User: The target is a Cyanovirin-N domain-containing protein from Herpotrichiellaceae.

Target sequence: MVRLRLTNNQTGHGVNAEIPLVNHQQPISQFYASSFDSSGKFMINAAELTADFQGVEVVVNAGGQSVTLTTNQNSKQFNGLVDAAHGSILARKA

Starting nanobody, numbered sequentially along the chain: QVQLVESGGGSVQAGGSLRLSCAASGVTGILTAMGWFRQAPGKQREFVAAIKIDNGATYYADSVKGRFTITRDNAKNTMYLQMDSLKPEDTAVYYCNAYVLSSSGTIRAYWGQGTQVTVSS

In silico complex, binder last:
């Protein structure tokens, strides 16, 4: 498991979830659907590894954008707000 | 520990209906939402529906809107998926899941073993 925080820095709202290291893409909704807003959207602009990320690579795909998080680059921003509700996560040992 | 048990799966002809149930037990954190996902052979697991525990808000995948209805029995931690106007493309293993918030503010998803739904033309 790795802990991934997805954040909207405009509102200051961030959500941590535990993500299994299964080396295939998984829908973001598998881990974050309880955080979707009333219209079924999950608006974020940042991703951060917050625990258990030694030797880990995480790729977050949302809103047509992709960010890659690693042990040494464990915080990334998207270009603006994106709706992550239909996005995906790939988490693996690197 | 958290256990999720699905029931109600089976075979039905196109245009038919099924009702799935999911019972949650052993929840030690705050149950924030419950949901349904499905996985057809050779495909990625996909979102079907979810219900938030605090306000009862519901969410549906576009492919099931107007045909599927998610509800919850607040007294029993049991969730239901009413599936109407079933199509062959709804054939999949249906998984219930639960989203539990720990005291550290971290959400963990828990999964049932799945129930098969088969829709024949």
């Amino acid at each position: 498991m790795v802990r991934l925080r997805l954040t909207n820095n405009q509102t200051g709202h961030g959500v941590n979830a535990e993500i299994p290291l299964v080396n295939h893409q998984q829908p973001i909704s598998q881990f974050y659907a309880s955080s979707f807003d009333s219209s079924g959207k999950f608006m974020i602009n940042a991703a951060e590894l917050t625990a258990d990320f030694q030797g880990v690579e995480v790729v977050v795909n949302a809103g047509g954008q992709s960010v890659t998080l690693t042990t040494n680059q464990n915080s990334k921003q998207f270009n603006g707000l994106v709706d992550a509700a239909h996005g995906s996560i790939l988490a693996r040992k690197a | 520990q958290v256990q999720l048990v699905e029931s109600g799966g089976g075979s039905v002809q196109a245009g038919g209906s099924l009702r799935l149930s999911c019972a949650a037990s052993g929840v030690t954190g705050i149950l924030t939402a419950m949901g349904w996902f499905r996985q057809a052979p050779g495909k990625q697991r996909e979102f079907v529906a979810a219900i938030k525990i605090d306000n009862g808000a519901t969410y549906y995948a576009d492919s099931v809107k107007g045909r599927f209805t998610i509800t919850r029995d607040n007294a029993k931690n049991t969730m239901y998926l009413q599936m109407d106007s079933l199509k062959p493309e709804d054939t999949a293993v249906y998984y219930c899941n639960a989203y539990v918030l720990s005291s550290s503010g971290t959400i963990r998803a828990y999964w049932g073993q799945g129930t098969q739904v088969t829709v024949s033309s």

Advisor: All structures and binding effects here are inferred by computation, not observed in experiments.

User: The first candidate changes the binder's T to S at position 32 in CDR1 and R to F at position 108 in CDR3. T32 hydrogen-bonds to target S34, and R108 forms a salt bridge with target E18. How does binding strength respond?

Advisor: Predicted binding strength decreases, and no reliable binding pose emerges. Phenylalanine cannot pair with E18's negative charge, a plausible cause, but this candidate cannot separate the two substitutions. The starting design remains the template, the best so far on which each candidate is built.

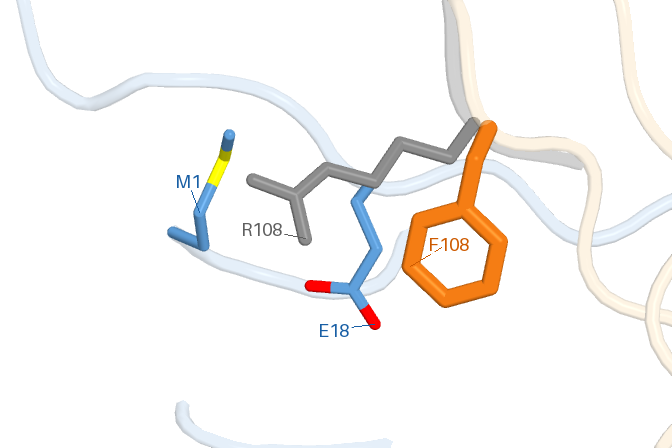
R to F at position 108 near target M1 and E18, with the old side chain gray, the new one orange and target residues blue. These views use one predicted model apiece and draw its polar contacts as dashes; only those that persist from model to model count as bonds in the text.

User: What outcome is expected from Y to D at position 99 in CDR3? The tyrosine hydrogen-bonds to the backbone of target S29 and rests against Q30, F31, A33 and S34.

Advisor: Probably much diminished binding, with no dependable pose. Aspartate is short and charged, so it likely covers little of this helix and is costly to bury against it.

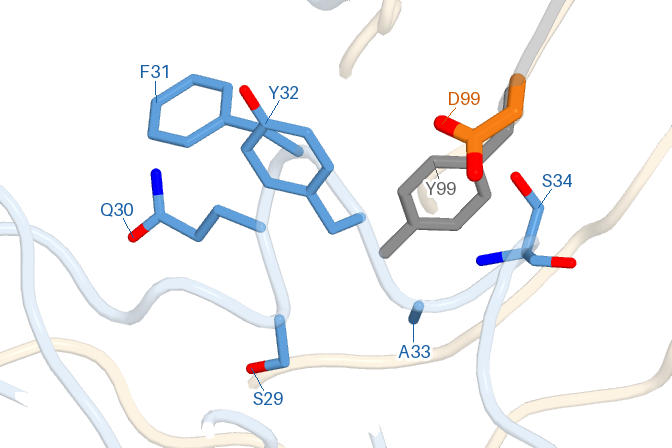
Y to D at position 99, laid onto the template's pose, with target S29 through S34.

User: Which way does affinity shift with A to L at position 33 in CDR1 plus I to T at position 107 in CDR3? Binder A33 sits against target S34. I107 touches target V15 and makes backbone-to-backbone hydrogen bonds with N16 and E18.

Advisor: Downward; predicted affinity drops sharply, and the binder cannot be placed with confidence. Leucine may crowd the helix, or threonine may supply too little nonpolar surface beside the strand. Either or both could be responsible.

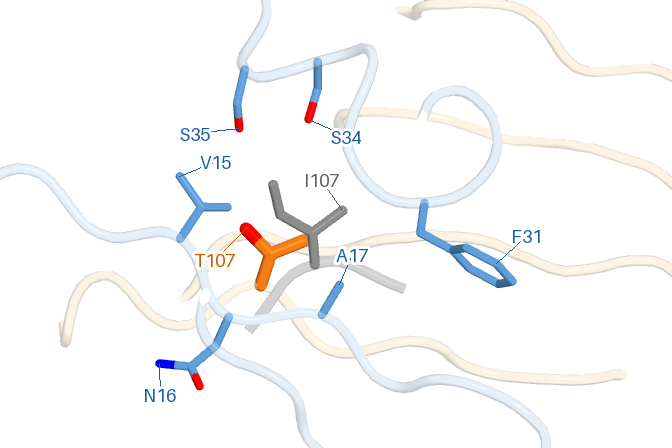
I to T at position 107, with target V15, N16, A17, F31, S34 and S35.

User: Is R to L at position 108, replacing the salt-bridge partner of target E18, an upgrade or a downgrade?

Advisor: A large predicted downgrade, with no trustworthy pose. Leucine retains some of arginine's hydrocarbon character but none of its charge, which suggests that nonpolar contact is not enough here.

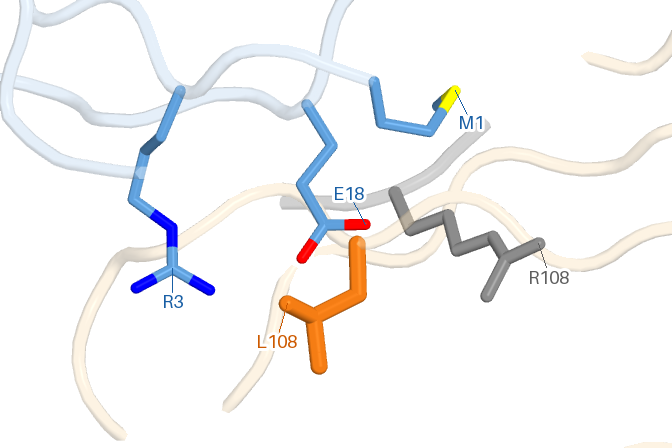
R to L at position 108, with target M1, R3 and E18.

User: Tell me plainly whether R to F at position 108 alone helps or harms. The arginine still pairs with target E18 in the template.

Advisor: It harms predicted binding severely, leaving the pose uncertain. An aromatic ring seems no better a partner for E18 than leucine. This substitution could therefore account for the first candidate's decline, while the effect of serine at position 32 stays unknown.

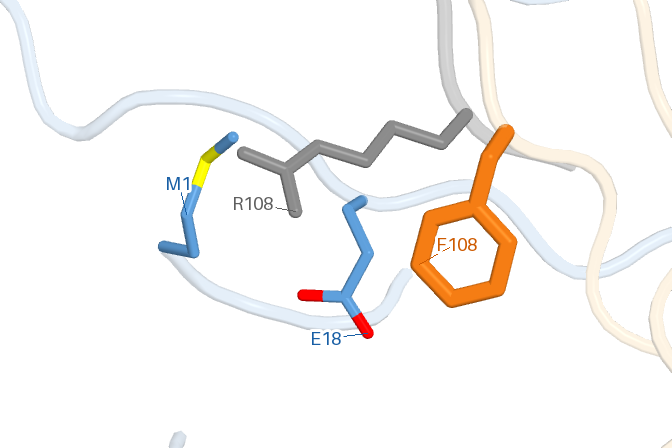
R to F at position 108, with target M1 and E18.

User: Identify the impact of A to D at position 57 in CDR2, where the alanine has no consistent contact with the target.

Advisor: Computed binding strength increases. D57 only grazes target S38. Meanwhile, binder T106 loses its hydrogen bond to R3 and its contact with N16, and I107 loses contact with V15. Aspartate may suit this polar edge, but the contacts do not explain the gain. This candidate becomes the template.

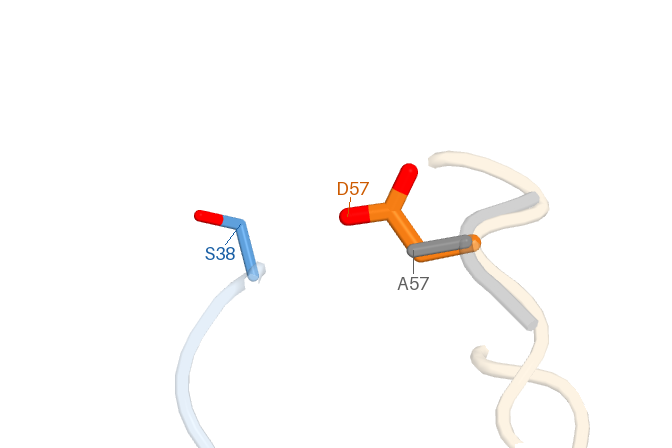
A to D at position 57, with target S38.

User: What should I expect from G to D at position 105 together with T to V at position 106, both in CDR3? G105 brushes target N16, and T106 lies against R3, A17 and E18.

Advisor: Probably improved binding. D105 still only skims N16, while V106 keeps the threonine's contacts and adds N16. Binder I107 also settles against A17. Valine resembles threonine with a methyl replacing the hydroxyl, which may fit these strands better, though neither substitution can be credited separately. Both enter the template.

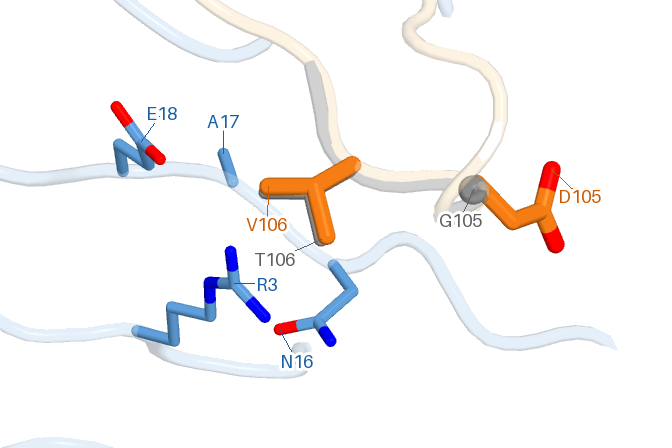
T to V at position 106 and G to D at position 105, with target R3, N16, A17 and E18.

User: Predict the direction of affinity for R to N at position 108, where the arginine bridges to target E18.

Advisor: Downward; affinity likely drops a long way. N108 hardly reaches E18. Binder T32 also loses its hydrogen bond to S34, Y99 its contact with Q30, and I107 its contact with A17. A short, neutral polar group apparently cannot replace a long, positive one.

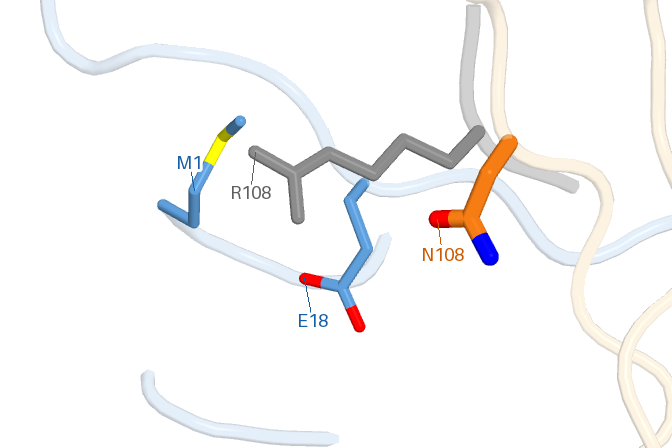
R to N at position 108, with target M1 and E18.

User: Is K to L at position 52 in CDR2, with R to G at position 108, an upgrade or a downgrade? K52 hydrogen-bonds to the backbone of target F36, and R108 pairs with E18.

Advisor: A steep downgrade in the predictions, with no credible pose. Neither new side chain can make those polar interactions. Given the earlier results at position 108, glycine may be enough to explain the drop, so leucine's share is unclear.

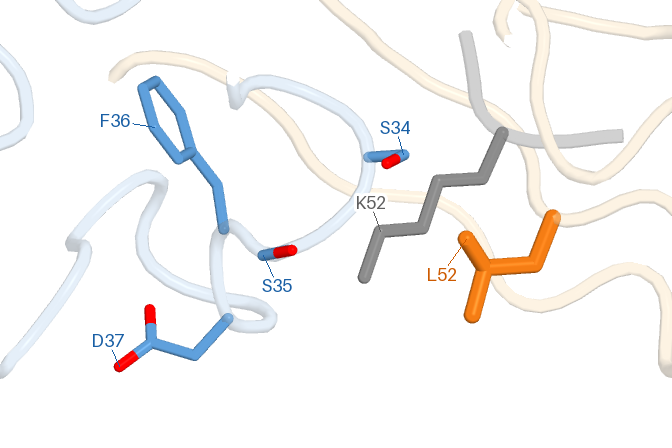
K to L at position 52, with target S34, S35, F36 and D37.

User: Does V to E at position 106 help or harm? The valine nestles against target R3, N16, A17 and E18.

Advisor: It is predicted to harm binding greatly, and no clear pose is found. Although glutamate could in principle pair with R3, it also brings negative charge near E18 and gives up valine's compact, branched shape. Those costs may dominate.

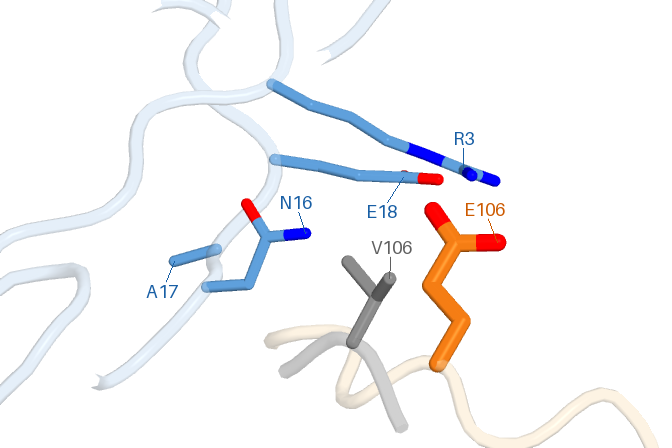
V to E at position 106, laid onto the template's pose, with target R3, N16, A17 and E18.

User: What does Y to G at position 99 do to binding strength? The tyrosine bonds to the backbone of target S29 and covers Q30, F31, A33 and S34.

Advisor: Modelled binding strength decreases sharply, without a reliable pose. Removing the side chain probably leaves a gap against the helix and may make CDR3 more flexible.

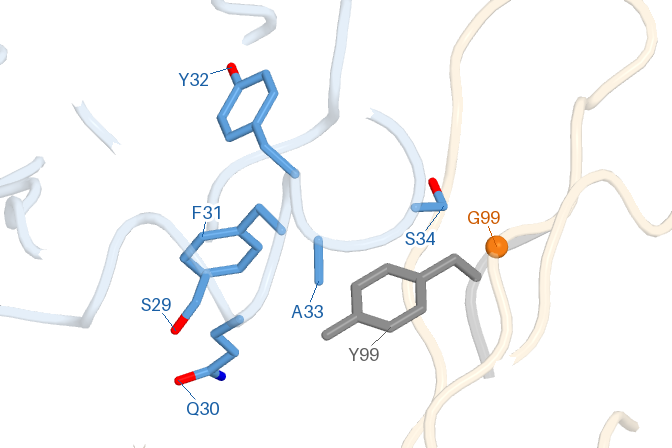
Y to G at position 99, with target S29 through S34.

User: What is the expected outcome of A to L at position 109 in CDR3? The alanine makes only glancing contact with target Q30.

Advisor: Probably far weaker binding, with the binder's placement uncertain. Light contact need not mean spare room: leucine may collide with the helix or distort the binder's loop.

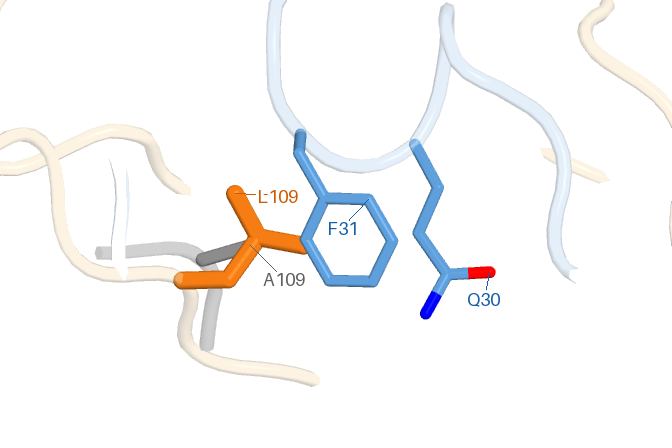
A to L at position 109, with target Q30 and F31.

User: Which way does Y to L at position 99 move affinity? Again, the tyrosine bonds to the target's S29 backbone and touches Q30, F31, A33 and S34.

Advisor: Upward; affinity likely rises substantially. L99 fits against target F31, Y32 and A33, without the hydrogen bond. Binder F37 gains contact with P27, and R108 now rests against E18, although it also approaches the similarly charged R3. Unlike aspartate or glycine, leucine offers nonpolar bulk, and it may let the helix seat more snugly than tyrosine does. This candidate is the new template.

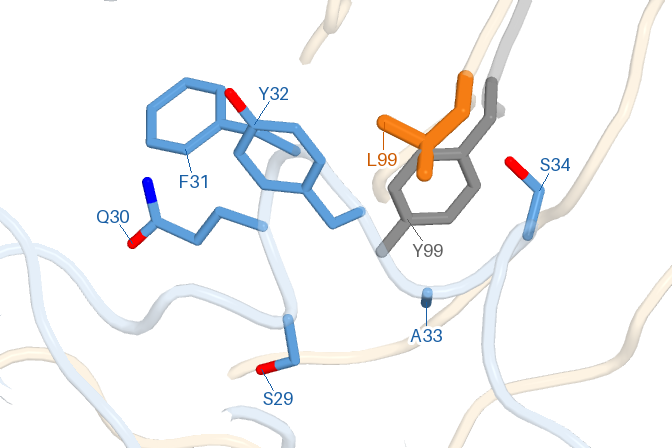
Y to L at position 99, with target S29 through S34.

User: Is I to N at position 107 an upgrade or a downgrade? The isoleucine touches target A17, and its backbone bonds to those of N16 and E18.

Advisor: A predicted downgrade. N107 keeps those interactions and adds hydrogen bonds to target S34 and the backbone of F31. These may not repay the cost of stripping water from an amide and losing isoleucine's nonpolar surface. That reading also fits the earlier threonine candidate, though it carried a second substitution.

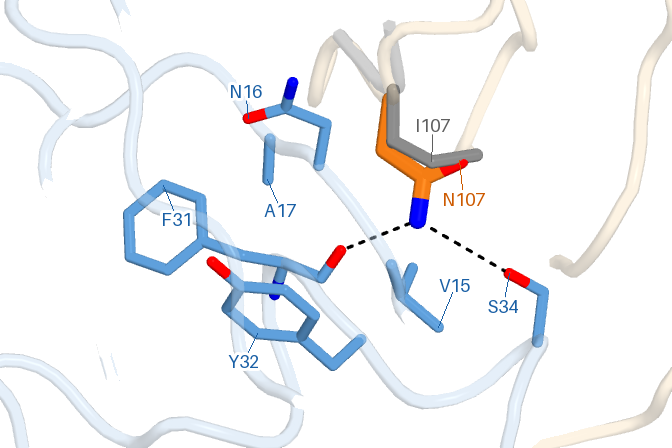
I to N at position 107, with target V15, N16, A17, F31, Y32 and S34.

User: Does K to N at position 52 help or harm? The lysine leans on target S34 and hydrogen-bonds to the F36 backbone.

Advisor: Neither, really, in the predictions. N52 bonds to the backbone of S34 instead, while binder Y59 loses its bond to the D37 backbone. The new bond may offset the losses, and positive charge seems dispensable here. The template keeps lysine.

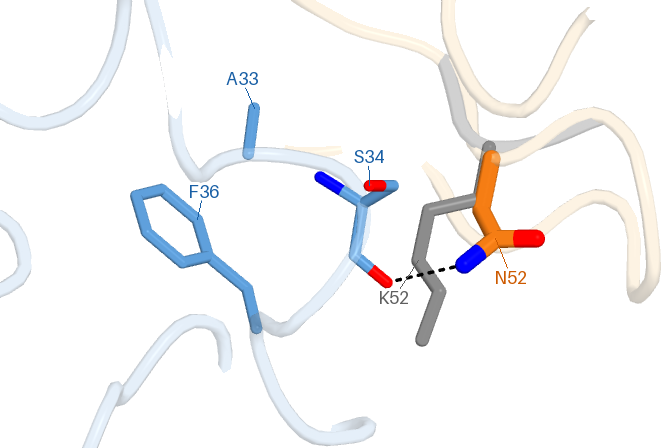
K to N at position 52, with target A33, S34 and F36.

User: Identify the impact of R to K at position 108. The arginine rests against target E18, forms a salt bridge with it and lies near R3.

Advisor: Predicted binding strength is essentially unaffected. K108 still lies against E18, but shows neither the salt bridge nor the close approach to R3. Since the uncharged replacements fare poorly in earlier templates, length and positive charge may matter more than that exact bridge. The template keeps arginine.

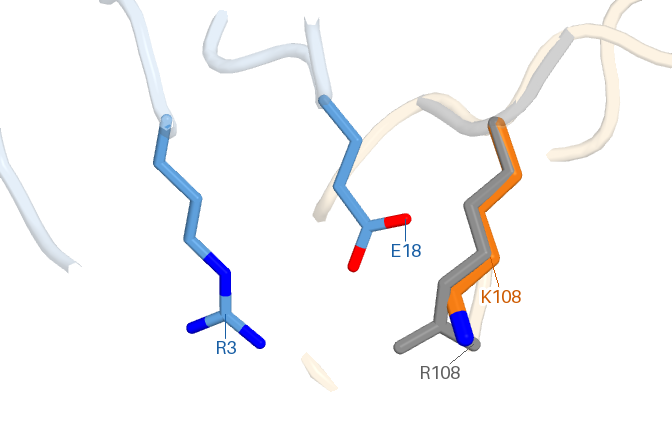
R to K at position 108, with target R3 and E18.

User: Which design comes out best overall, and what does this target want from a binder?

Advisor: The current template does, with a confidently modelled interface and much better predicted binding than the start. It carries A to D at position 57, Y to L at position 99, G to D at position 105 and T to V at position 106.

Final sequence: QVQLVESGGGSVQAGGSLRLSCAASGVTGILTAMGWFRQAPGKQREFVAAIKIDNGDTYYADSVKGRFTITRDNAKNTMYLQMDSLKPEDTAVYYCNALVLSSSDVIRAYWGQGTQVTVSS

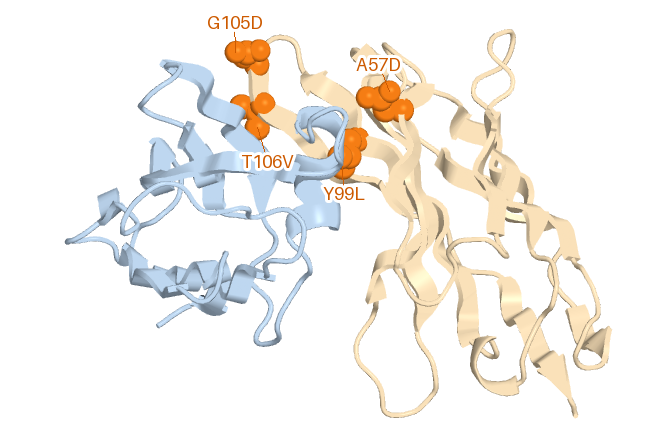
The final complex, with the target pale blue, the binder pale orange and side chains that differ from the start as orange spheres.

Against the target's helix, the predictions favor a medium-sized nonpolar side chain at binder position 99, with leucine ahead of tyrosine, and a small one at 109, where alanine touches target F31. Binder T32 and A33 meet target S34, and framework residues F37, F47 and W111 cover the region of target P27, S29 and Q30, though none of these is varied alone.

Along the target's N16 to E18 strand, the predictions favor a compact, uncharged residue such as valine at 106, isoleucine at 107 with its backbone pairing intact, and arginine or lysine at 108 facing E18. Near the loop beginning at target F36, lysine or asparagine serves at binder position 52, alongside Y59's hydrogen bonds to the target backbone. Aspartate is accommodated at the peripheral positions 57 and 105.

The predictions argue against aspartate or glycine at 99, glutamate at 106, uncharged residues at 108, leucine's bulk at 109, and trading the nonpolar side chain at 107 for extra hydrogen bonds.